Tuning a minibinder against a CarD-like protein

The starting design is a helical minibinder of 73 residues, set against a CarD-like protein from Thomasclavelia.

Target sequence, possibly one domain of the protein: MYKIGDTVLYGREGVCKIKDIVTRKLNNIDKQYYFLTPLDDHITILVPTDNEEALSKMRKVLSKKDIYELIKTMPDNETIWINDKNIRKQKYNDIINHGNHEQLVKLTKTLYLNKQKQEKAGKKFHVQDQHFLQTAEKMLYDEFCHTLNLKPEQILPFILETLKEN

Starting design: ERERERERERLERLIARLRTARDPTEFFDAILALARKMKVDDRARMRLALLFAFGGLSPEDVIRELRRAVREQ

The two are predicted to dock like this:
């Protein structure tokens, strides 16, 4: 499955490193755990390797090639706006916690475009949607910086140059 | 006050550069110059990059997002 030293996305925590894989005895049964640490934090997150729900939150980080391809698709990505606030909350939480990178990008695009639409209409952007947007932005930002080994100030020029090559 | 006026003039020139860009390279360079001049933080730079990647940023969209970023930091 995953190995010590692997970098993964885990739920809304974003980019984490697998620091260790340990086996411990619980109720006379050996239990195996991934020990995850977010890249920008020192906390440890324990993920039982036999818990399918927790494992569904773990996703591989993209390669440099995959990130280039992801960026190039962004102009053509469709949106996934949902009018019903409660259904939207459920779906967008699912994307943040379990979604692949294409879904994260589509969510981010959807929320940005809706924010612009609301502002043009003189309305305020919903607080929960702003939280989804901030979370998705951070997840993408952290992964791009990590995988591409870029300083934060280099992200804007990098994306612009990548799109110019289309 | 005099320094404030000079800074406003420099900002206005960069905005004009953005509005008069003739090709994507000139437009990109103007965005980068504005972002640097206005001292927007790294998250705002990522947001601007994503907005551009999603397509359809006008000069006015860029200016609006940059001004919002300055207000929020």
């Amino acid at each position: 499955m995953y190995k010590i030293g692997d970098t993964v996305l885990y739920g809304r925590e974003g980019v984490c490193k697998i620091k260790d894989i340990v086996t411990r005895k619980l109720n006379n049964i050996d239990k195996q755990y991934y020990f995850l640490t977010p890249l920008d934090d020192h906390i440890t997150i324990l993920v039982p390797t036999d818990n399918e729900e927790a494992l569904s939150k773990m996703r591989k980080v993209l390669s440099k090639k995959d990130i280039y391809e992801l960026i190039k698709t962004m102009p053509d990505n469709e949106t996934i706006w949902i009018n019903d606030k409660n259904i939207r909350k459920q779906k967008y939480n699912d994307i943040i916690n379990h979604g692949n990178h294409e879904q994260l990008v589509k969510l981010t695009k959807t929320l940005y475009l809706n924010k612009q639409k609301q502002e043009k209409a003189g309305k305020k952007f919903h607080v929960q949607d702003q939280h989804f947007l901030q979370t998705a932005e951070k997840m993408l930002y952290d992964e791009f910086c990590h995988t591409l080994n870029l300083k934060p100030e280099q992200i804007l020029p990098f994306i612009l140059e990548t799109l110019k090559e289309n | 006050e005099r320094e404030r006026e000079r800074e406003r003039e420099r900002l206005e020139r960069l905005i004009a550069r953005l509005r008069t860009a003739r090709d994507p390279t000139e437009f990109f360079d103007a965005i980068l110059a504005l972002a640097r001049k206005m001292k927007v933080d790294d998250r705002a730079r990522m947001r601007l990059a994503l907005l551009f990647a999603f397509g359809g940023l006008s000069p006015e969209d860029v200016i609006r997002e940059l001004r919002r970023a300055v207000r929020e930091q």

The binder's third helix lies along a largely hydrophobic target surface that includes M74, Y112, Y141, F144 and I159. Its second helix covers target L156, P157 and L160, while binder R47 and R68 form salt bridges with target E137 and E119, respectively.

All structures and binding outcomes here are computed predictions, with no assay behind them. Each mutant is built on and compared with the reference, the best design so far. Substituted positions always belong to the binder.

1. Problem: Binder T25 grazes target K164. Evaluate T to D at position 25: better, worse or equivalent? Solution: Equivalent, by prediction. D25 forms a salt bridge with K164, while binder F52 loses target L163. An exposed charge pair may gain little over contact with water.

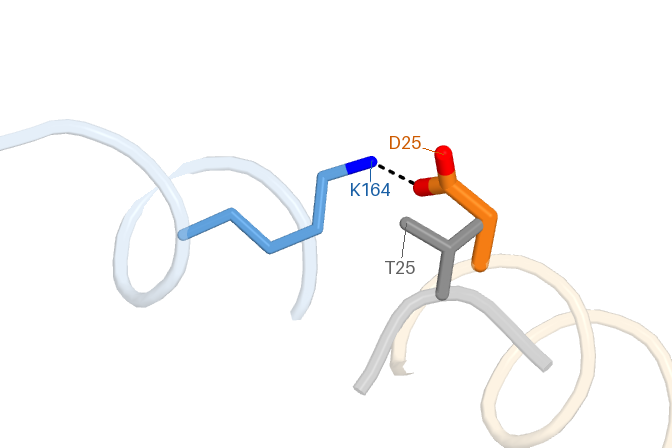
T to D at position 25 beside target K164, with the old side chain gray, the new one orange and the target blue. These views use one predicted model apiece and draw its polar contacts as dashes; only those that persist from model to model count as bonds in the text.

2. Problem: Binder M46 rests on target L140, Y141 and F144. Does M to L at position 46 tighten binding? Solution: No, predicted binding is far weaker. L46 keeps Y141 and F144 but loses L140, suggesting that the shorter, branched side chain lacks the reach this site needs.

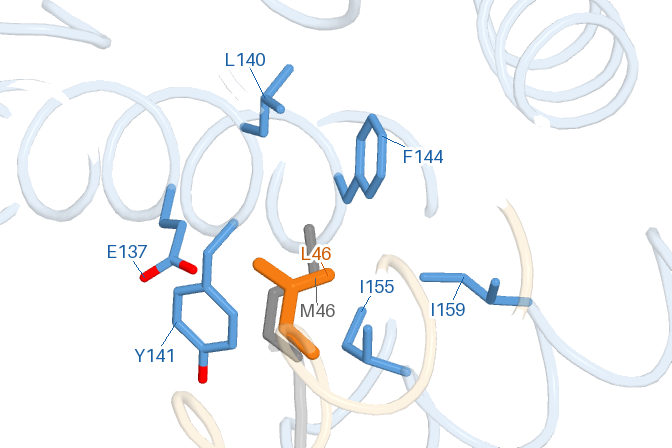
M to L at position 46, near target L140, Y141 and F144.

3. Problem: Binder P24 has no lasting target contact. Is P to R at position 24 worth making? Solution: Not for binding; no change is expected. R24 only brushes target L163, probably too lightly to matter.

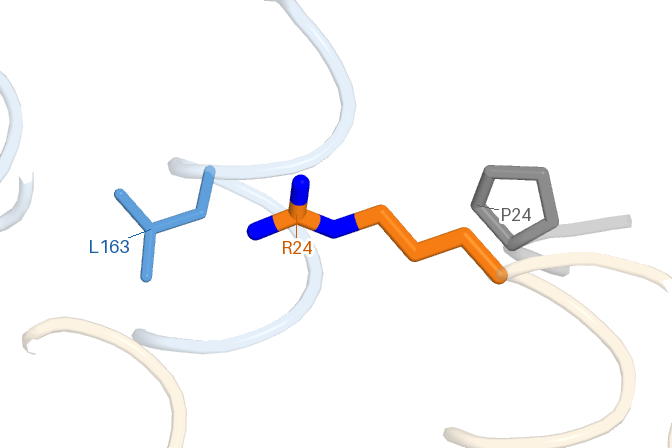
P to R at position 24, with target L163.

4. Problem: Binder D42 meets target Y141 and P152, A49 meets L156 and I159, and F52 meets L160 and L163. Do D to E at position 42, A to M at position 49 and F to L at position 52 leave binding better or worse? Solution: Far worse, in the prediction, with no reliable bound arrangement. Methionine may crowd the space alanine occupies, but the substitutions cannot be separated.

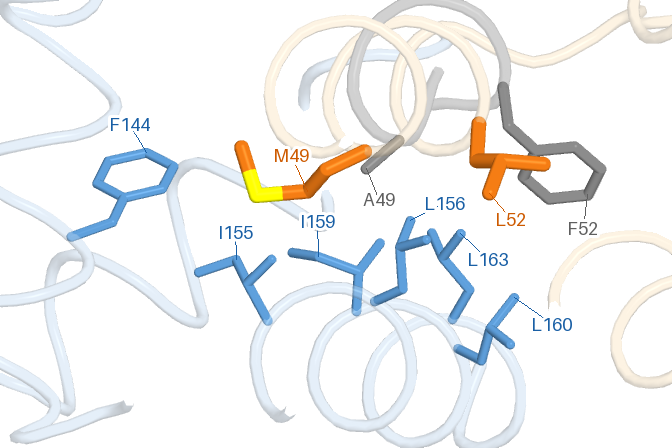
A to M at position 49 and F to L at position 52, near target L156, I159, L160 and L163.

5. Problem: Binder R43 leans on target Y141. Is R to Y at position 43 better, worse or equivalent? Solution: A worse binder is predicted. Y43 keeps Y141 and adds target K138, so the contacts do not explain the decline.

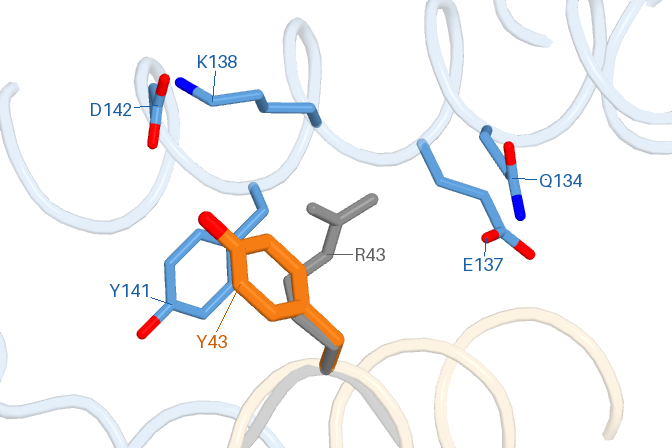
R to Y at position 43, beside target K138 and Y141.

6. Problem: Binder F28 touches target L160 and K164, R47 touches Y112 and E137, and F54 touches M74, T108, K109 and Y112. Is binding tighter with F to W at position 28, R to K at position 47 and F to Q at position 54? Solution: No, modelled binding is much weaker, and the binder's placement becomes uncertain. Losing the well-surrounded F54 ring is one plausible cause.

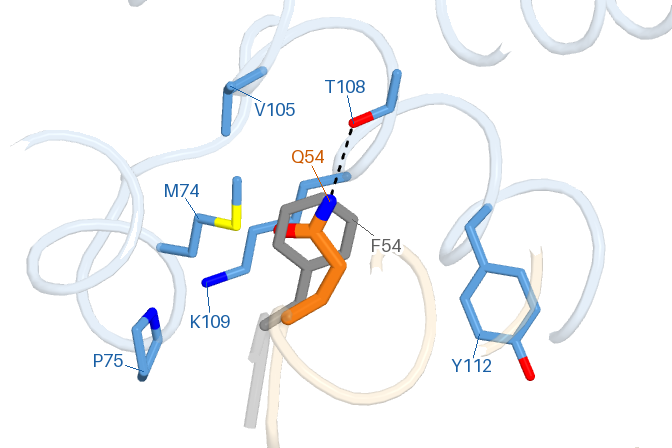
F to Q at position 54, among target M74, T108, K109 and Y112.

7. Problem: Binder L50 sits against target M74 and Y112. Is L to V at position 50 worth it? Solution: Probably not; binding is predicted to fall sharply. No dependable complex emerges. Valine is shorter and less suited to helices, either of which could unsettle this central position.

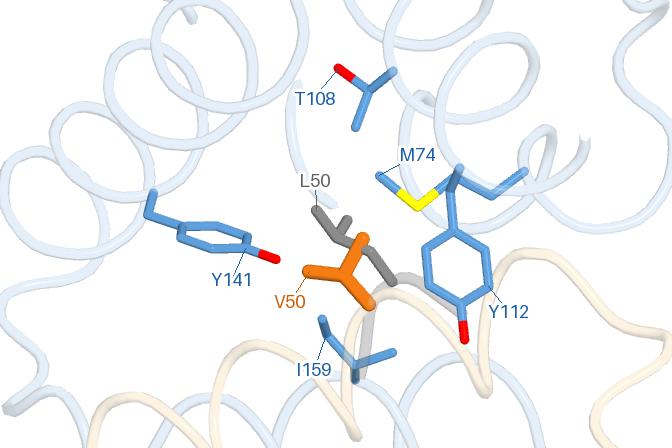
L to V at position 50, near target M74 and Y112.

8. Problem: Binder R45 skims target L156, R47 pairs with E137, and F54 fills the patch around M74. Do R to W at position 45, R to L at position 47 and F to D at position 54 help or hurt? Solution: They are predicted to hurt greatly, leaving no trustworthy fit. Removing a salt bridge and putting charge into a hydrophobic patch could both contribute.

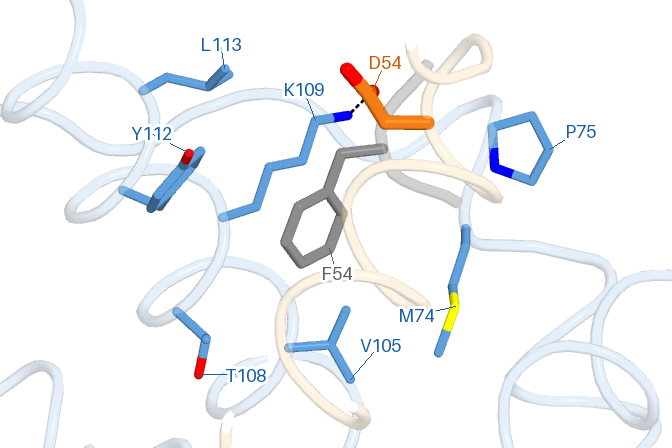
F to D at position 54, among target M74, T108, K109 and Y112.

9. Problem: Binder F28 contacts target L160 and K164, L32 covers L156, P157 and L160, and A35 grazes L156. How do F to L at position 28, L to H at position 32 and A to P at position 35 compare with the reference? Solution: Predicted binding is worse. L28 keeps its partners, H32 gives up L156 and hydrogen-bonds to target E161, and P35 has no stable contact. Lost hydrophobic cover or proline's strain on the helix may outweigh the new bond.

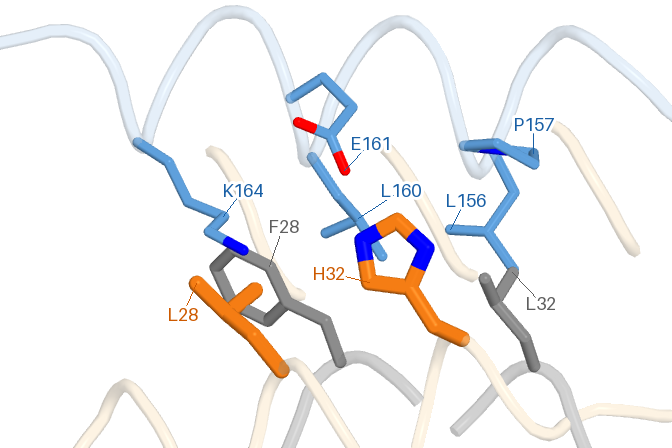
L to H at position 32 and F to L at position 28, near target L156, L160, E161 and K164.

10. Problem: Binder R47, L51 and F54 all touch target Y112, with R47 also reaching E137 and F54 the M74 patch. Do R to Q at position 47, L to Y at position 51 and F to R at position 54 tighten binding? Solution: No, computed binding is far weaker, and the binder cannot be placed with confidence. Charge at position 54 is again a suspect, though it is not tested alone.

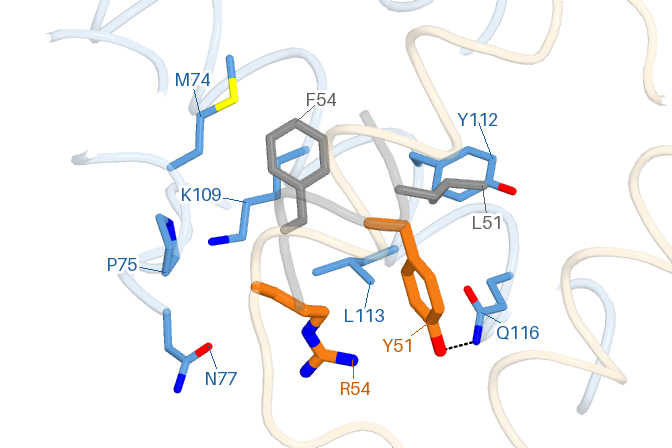
F to R at position 54 and L to Y at position 51, near target M74, K109, Y112 and Q116.

11. Problem: Binder R47 lies on target Y112 and pairs with E137. Is R to Q at position 47 worthwhile by itself? Solution: Probably not; binding is expected to drop. Q47 keeps both partners, but a hydrogen bond replaces the salt bridge, suggesting that the positive charge matters.

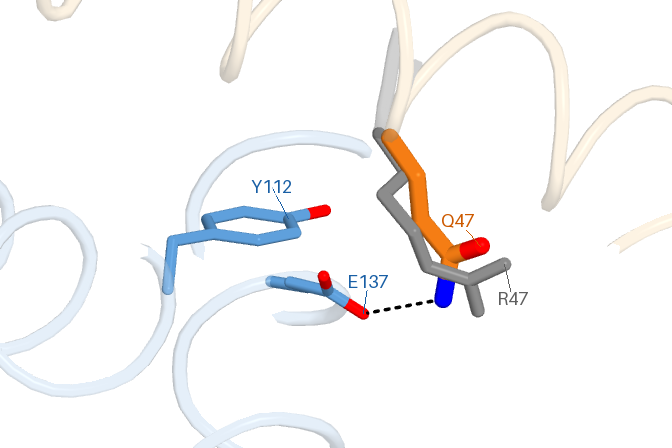
R to Q at position 47, with target Y112 and E137.

12. Problem: Binder M46 contacts target L140, Y141 and F144. Does M to F at position 46 leave binding better or worse? Solution: Better, by prediction, and this mutant becomes the reference. F46 keeps those contacts and adds target E137 and I155. The ring likely fills a hydrophobic hollow more completely than methionine or leucine.

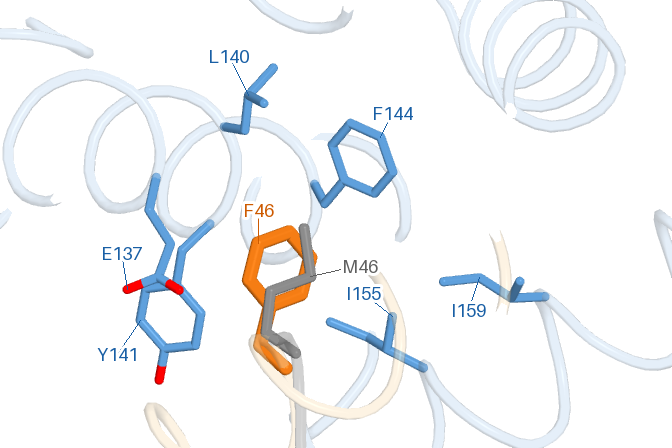
M to F at position 46, among target E137, L140, Y141, F144 and I155.

13. Problem: Binder T25 brushes target L160 and K164, D42 touches P152 close to the similarly charged E153, and L50 meets M74. Evaluate T to D at position 25, D to G at position 42 and L to M at position 50. Solution: A better binder is predicted, and all three enter the reference. D25 pairs with K164, G42 makes only faint contact, and M50 keeps M74. Relief of repulsion from E153 is plausible, since D25 alone made little difference earlier, but neither G42 nor M50 is isolated.

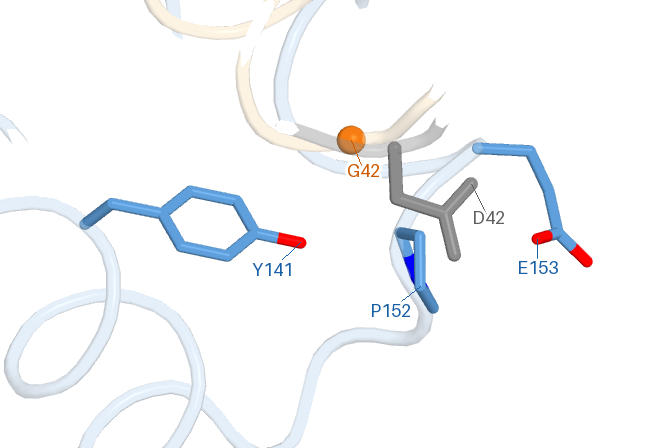
D to G at position 42, near target Y141, P152 and E153.

14. Problem: Binder R68 pairs with target E119 near the positive K115. Does R to K at position 68 tighten binding? Solution: No, predicted binding is essentially unchanged. Lysine preserves both the attraction and the repulsion, which probably explains the tie.

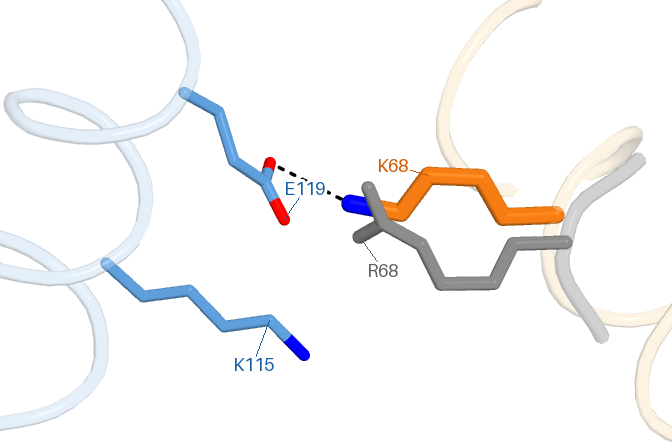
R to K at position 68, with target K115 and E119.

15. Problem: Binder R13, in the first helix, makes no persistent target contact. Is R to E at position 13 worth it? Solution: Not for binding, which is expected to stay level. E13 also stays off the target, so the reversed charge is presumably too remote to count.

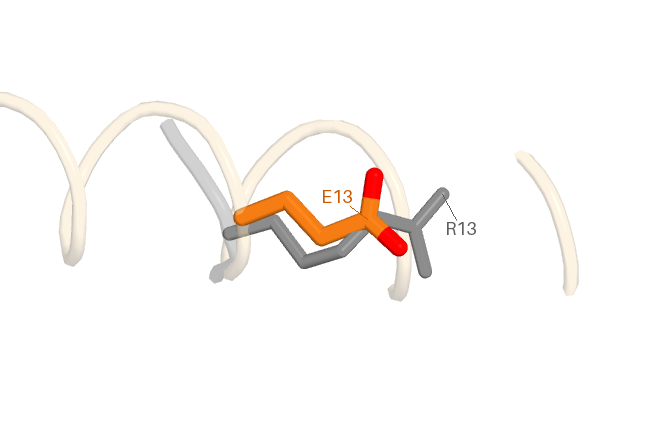
R to E at position 13, with no target residue near enough to draw.

16. Problem: Binder A53 nestles against target M74 and L163. Does A to L at position 53 help or hurt? Solution: It hurts predicted binding. L53 adds target I71 and I159, but binder A49 loses target L156. The extra bulk may prop the helix away from the surface.

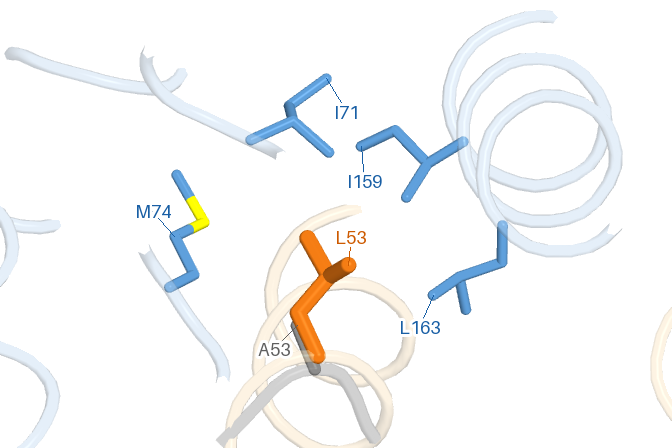
A to L at position 53, among target I71, M74, I159 and L163.

17. Problem: Binder R47 hydrogen-bonds to target Y112 and pairs with E137, L51 rests on Y112, and loop residue L57 skims Q116. Are R to K at position 47, L to F at position 51 and L to F at position 57 better, worse or equivalent? Solution: Far worse, as modelled. F51 keeps Y112, F57 loses contact, and K47 touches E137 without either polar bond. Binder R43 also loses its bonds to target E137 and the Q134 backbone. This broken network is a likely contributor, though no single substitution can be blamed.

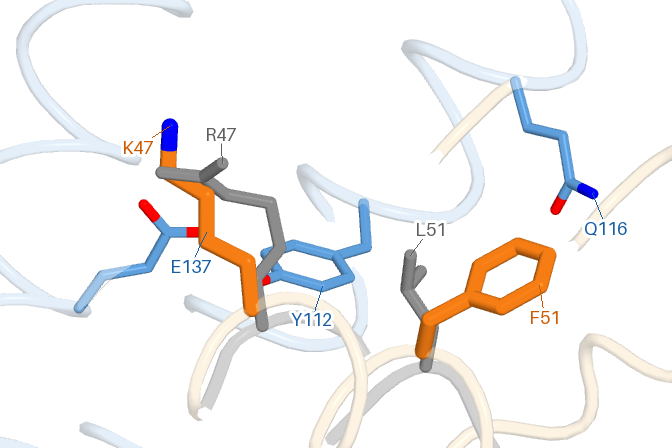
R to K at position 47 and L to F at position 51, near target Y112, Q116 and E137.

18. Problem: Binder G42 lightly touches the target around P152, F46 fills the hollow by Y141 and F144, and A49 meets L156 and I159. Is binding tighter with G to E at position 42, F to W at position 46 and A to Y at position 49? Solution: No, it is predicted to be much weaker, with no convincing docked structure. Larger rings may overfill the interface, and glutamate may restore repulsion from target E153.

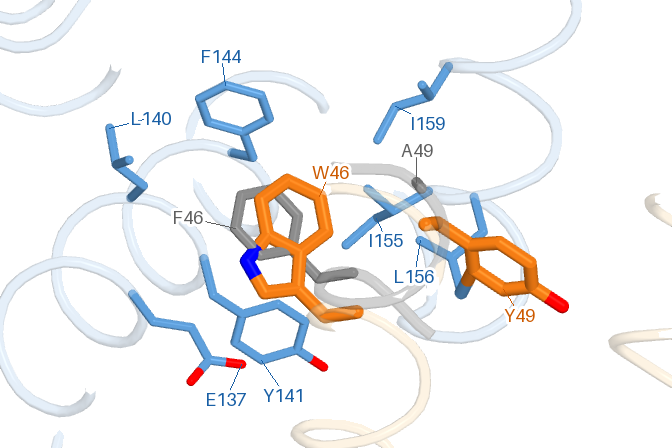
F to W at position 46 and A to Y at position 49, near target Y141, F144, L156 and I159.

19. Problem: Binder F52 lies against target L160. Is F to Q at position 52 worth it? Solution: Probably, yes. A gain in binding is predicted, and Q52 joins the reference. It keeps L160, which binder L32 now also reaches. A slimmer, polar side chain may let its neighbors settle while tolerating water, although the contacts offer only a partial explanation.

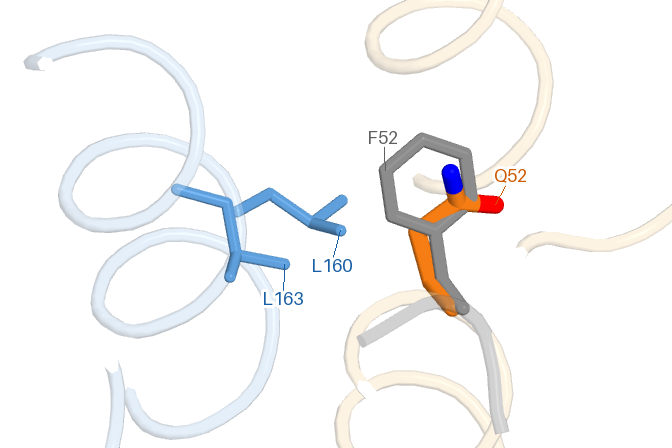
F to Q at position 52, beside target L160 and L163.

The best design overall is mutant 19, which carries D25, G42, F46, M50 and Q52. It has a confidently modelled interface and is predicted to bind far better than the start.

Final design: ERERERERERLERLIARLRTARDPDEFFDAILALARKMKVDGRARFRLAMLQAFGGLSPEDVIRELRRAVREQ

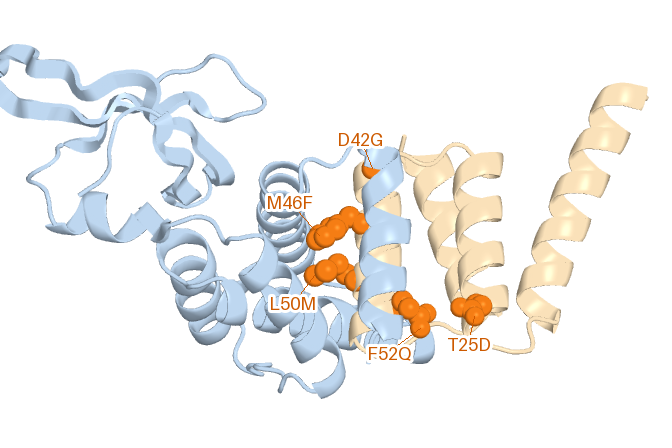
The final complex, with the target pale blue, the binder pale orange and side chains that differ from the start as orange spheres.

For this target, the predictions favor a closely fitted hydrophobic face on the binder's third helix. Position 46 does best with phenylalanine against target L140, Y141, F144 and I155. Position 50 accepts leucine or methionine against target M74. Binder F54 appears worth keeping, though its polar replacements all come with other substitutions. Alanine suits position 53 and, on less direct evidence, position 49. On the second helix, binder F28 and L32 cover target L160.

Around that core, the predictions favor arginines at binder positions 43 and 47 facing target E137, glutamine at 52, and possibly no negative charge at 42. They argue against shorter side chains at 46 and 50, added bulk at 49 and 53, polar groups at 54 and, tentatively, proline within the second helix.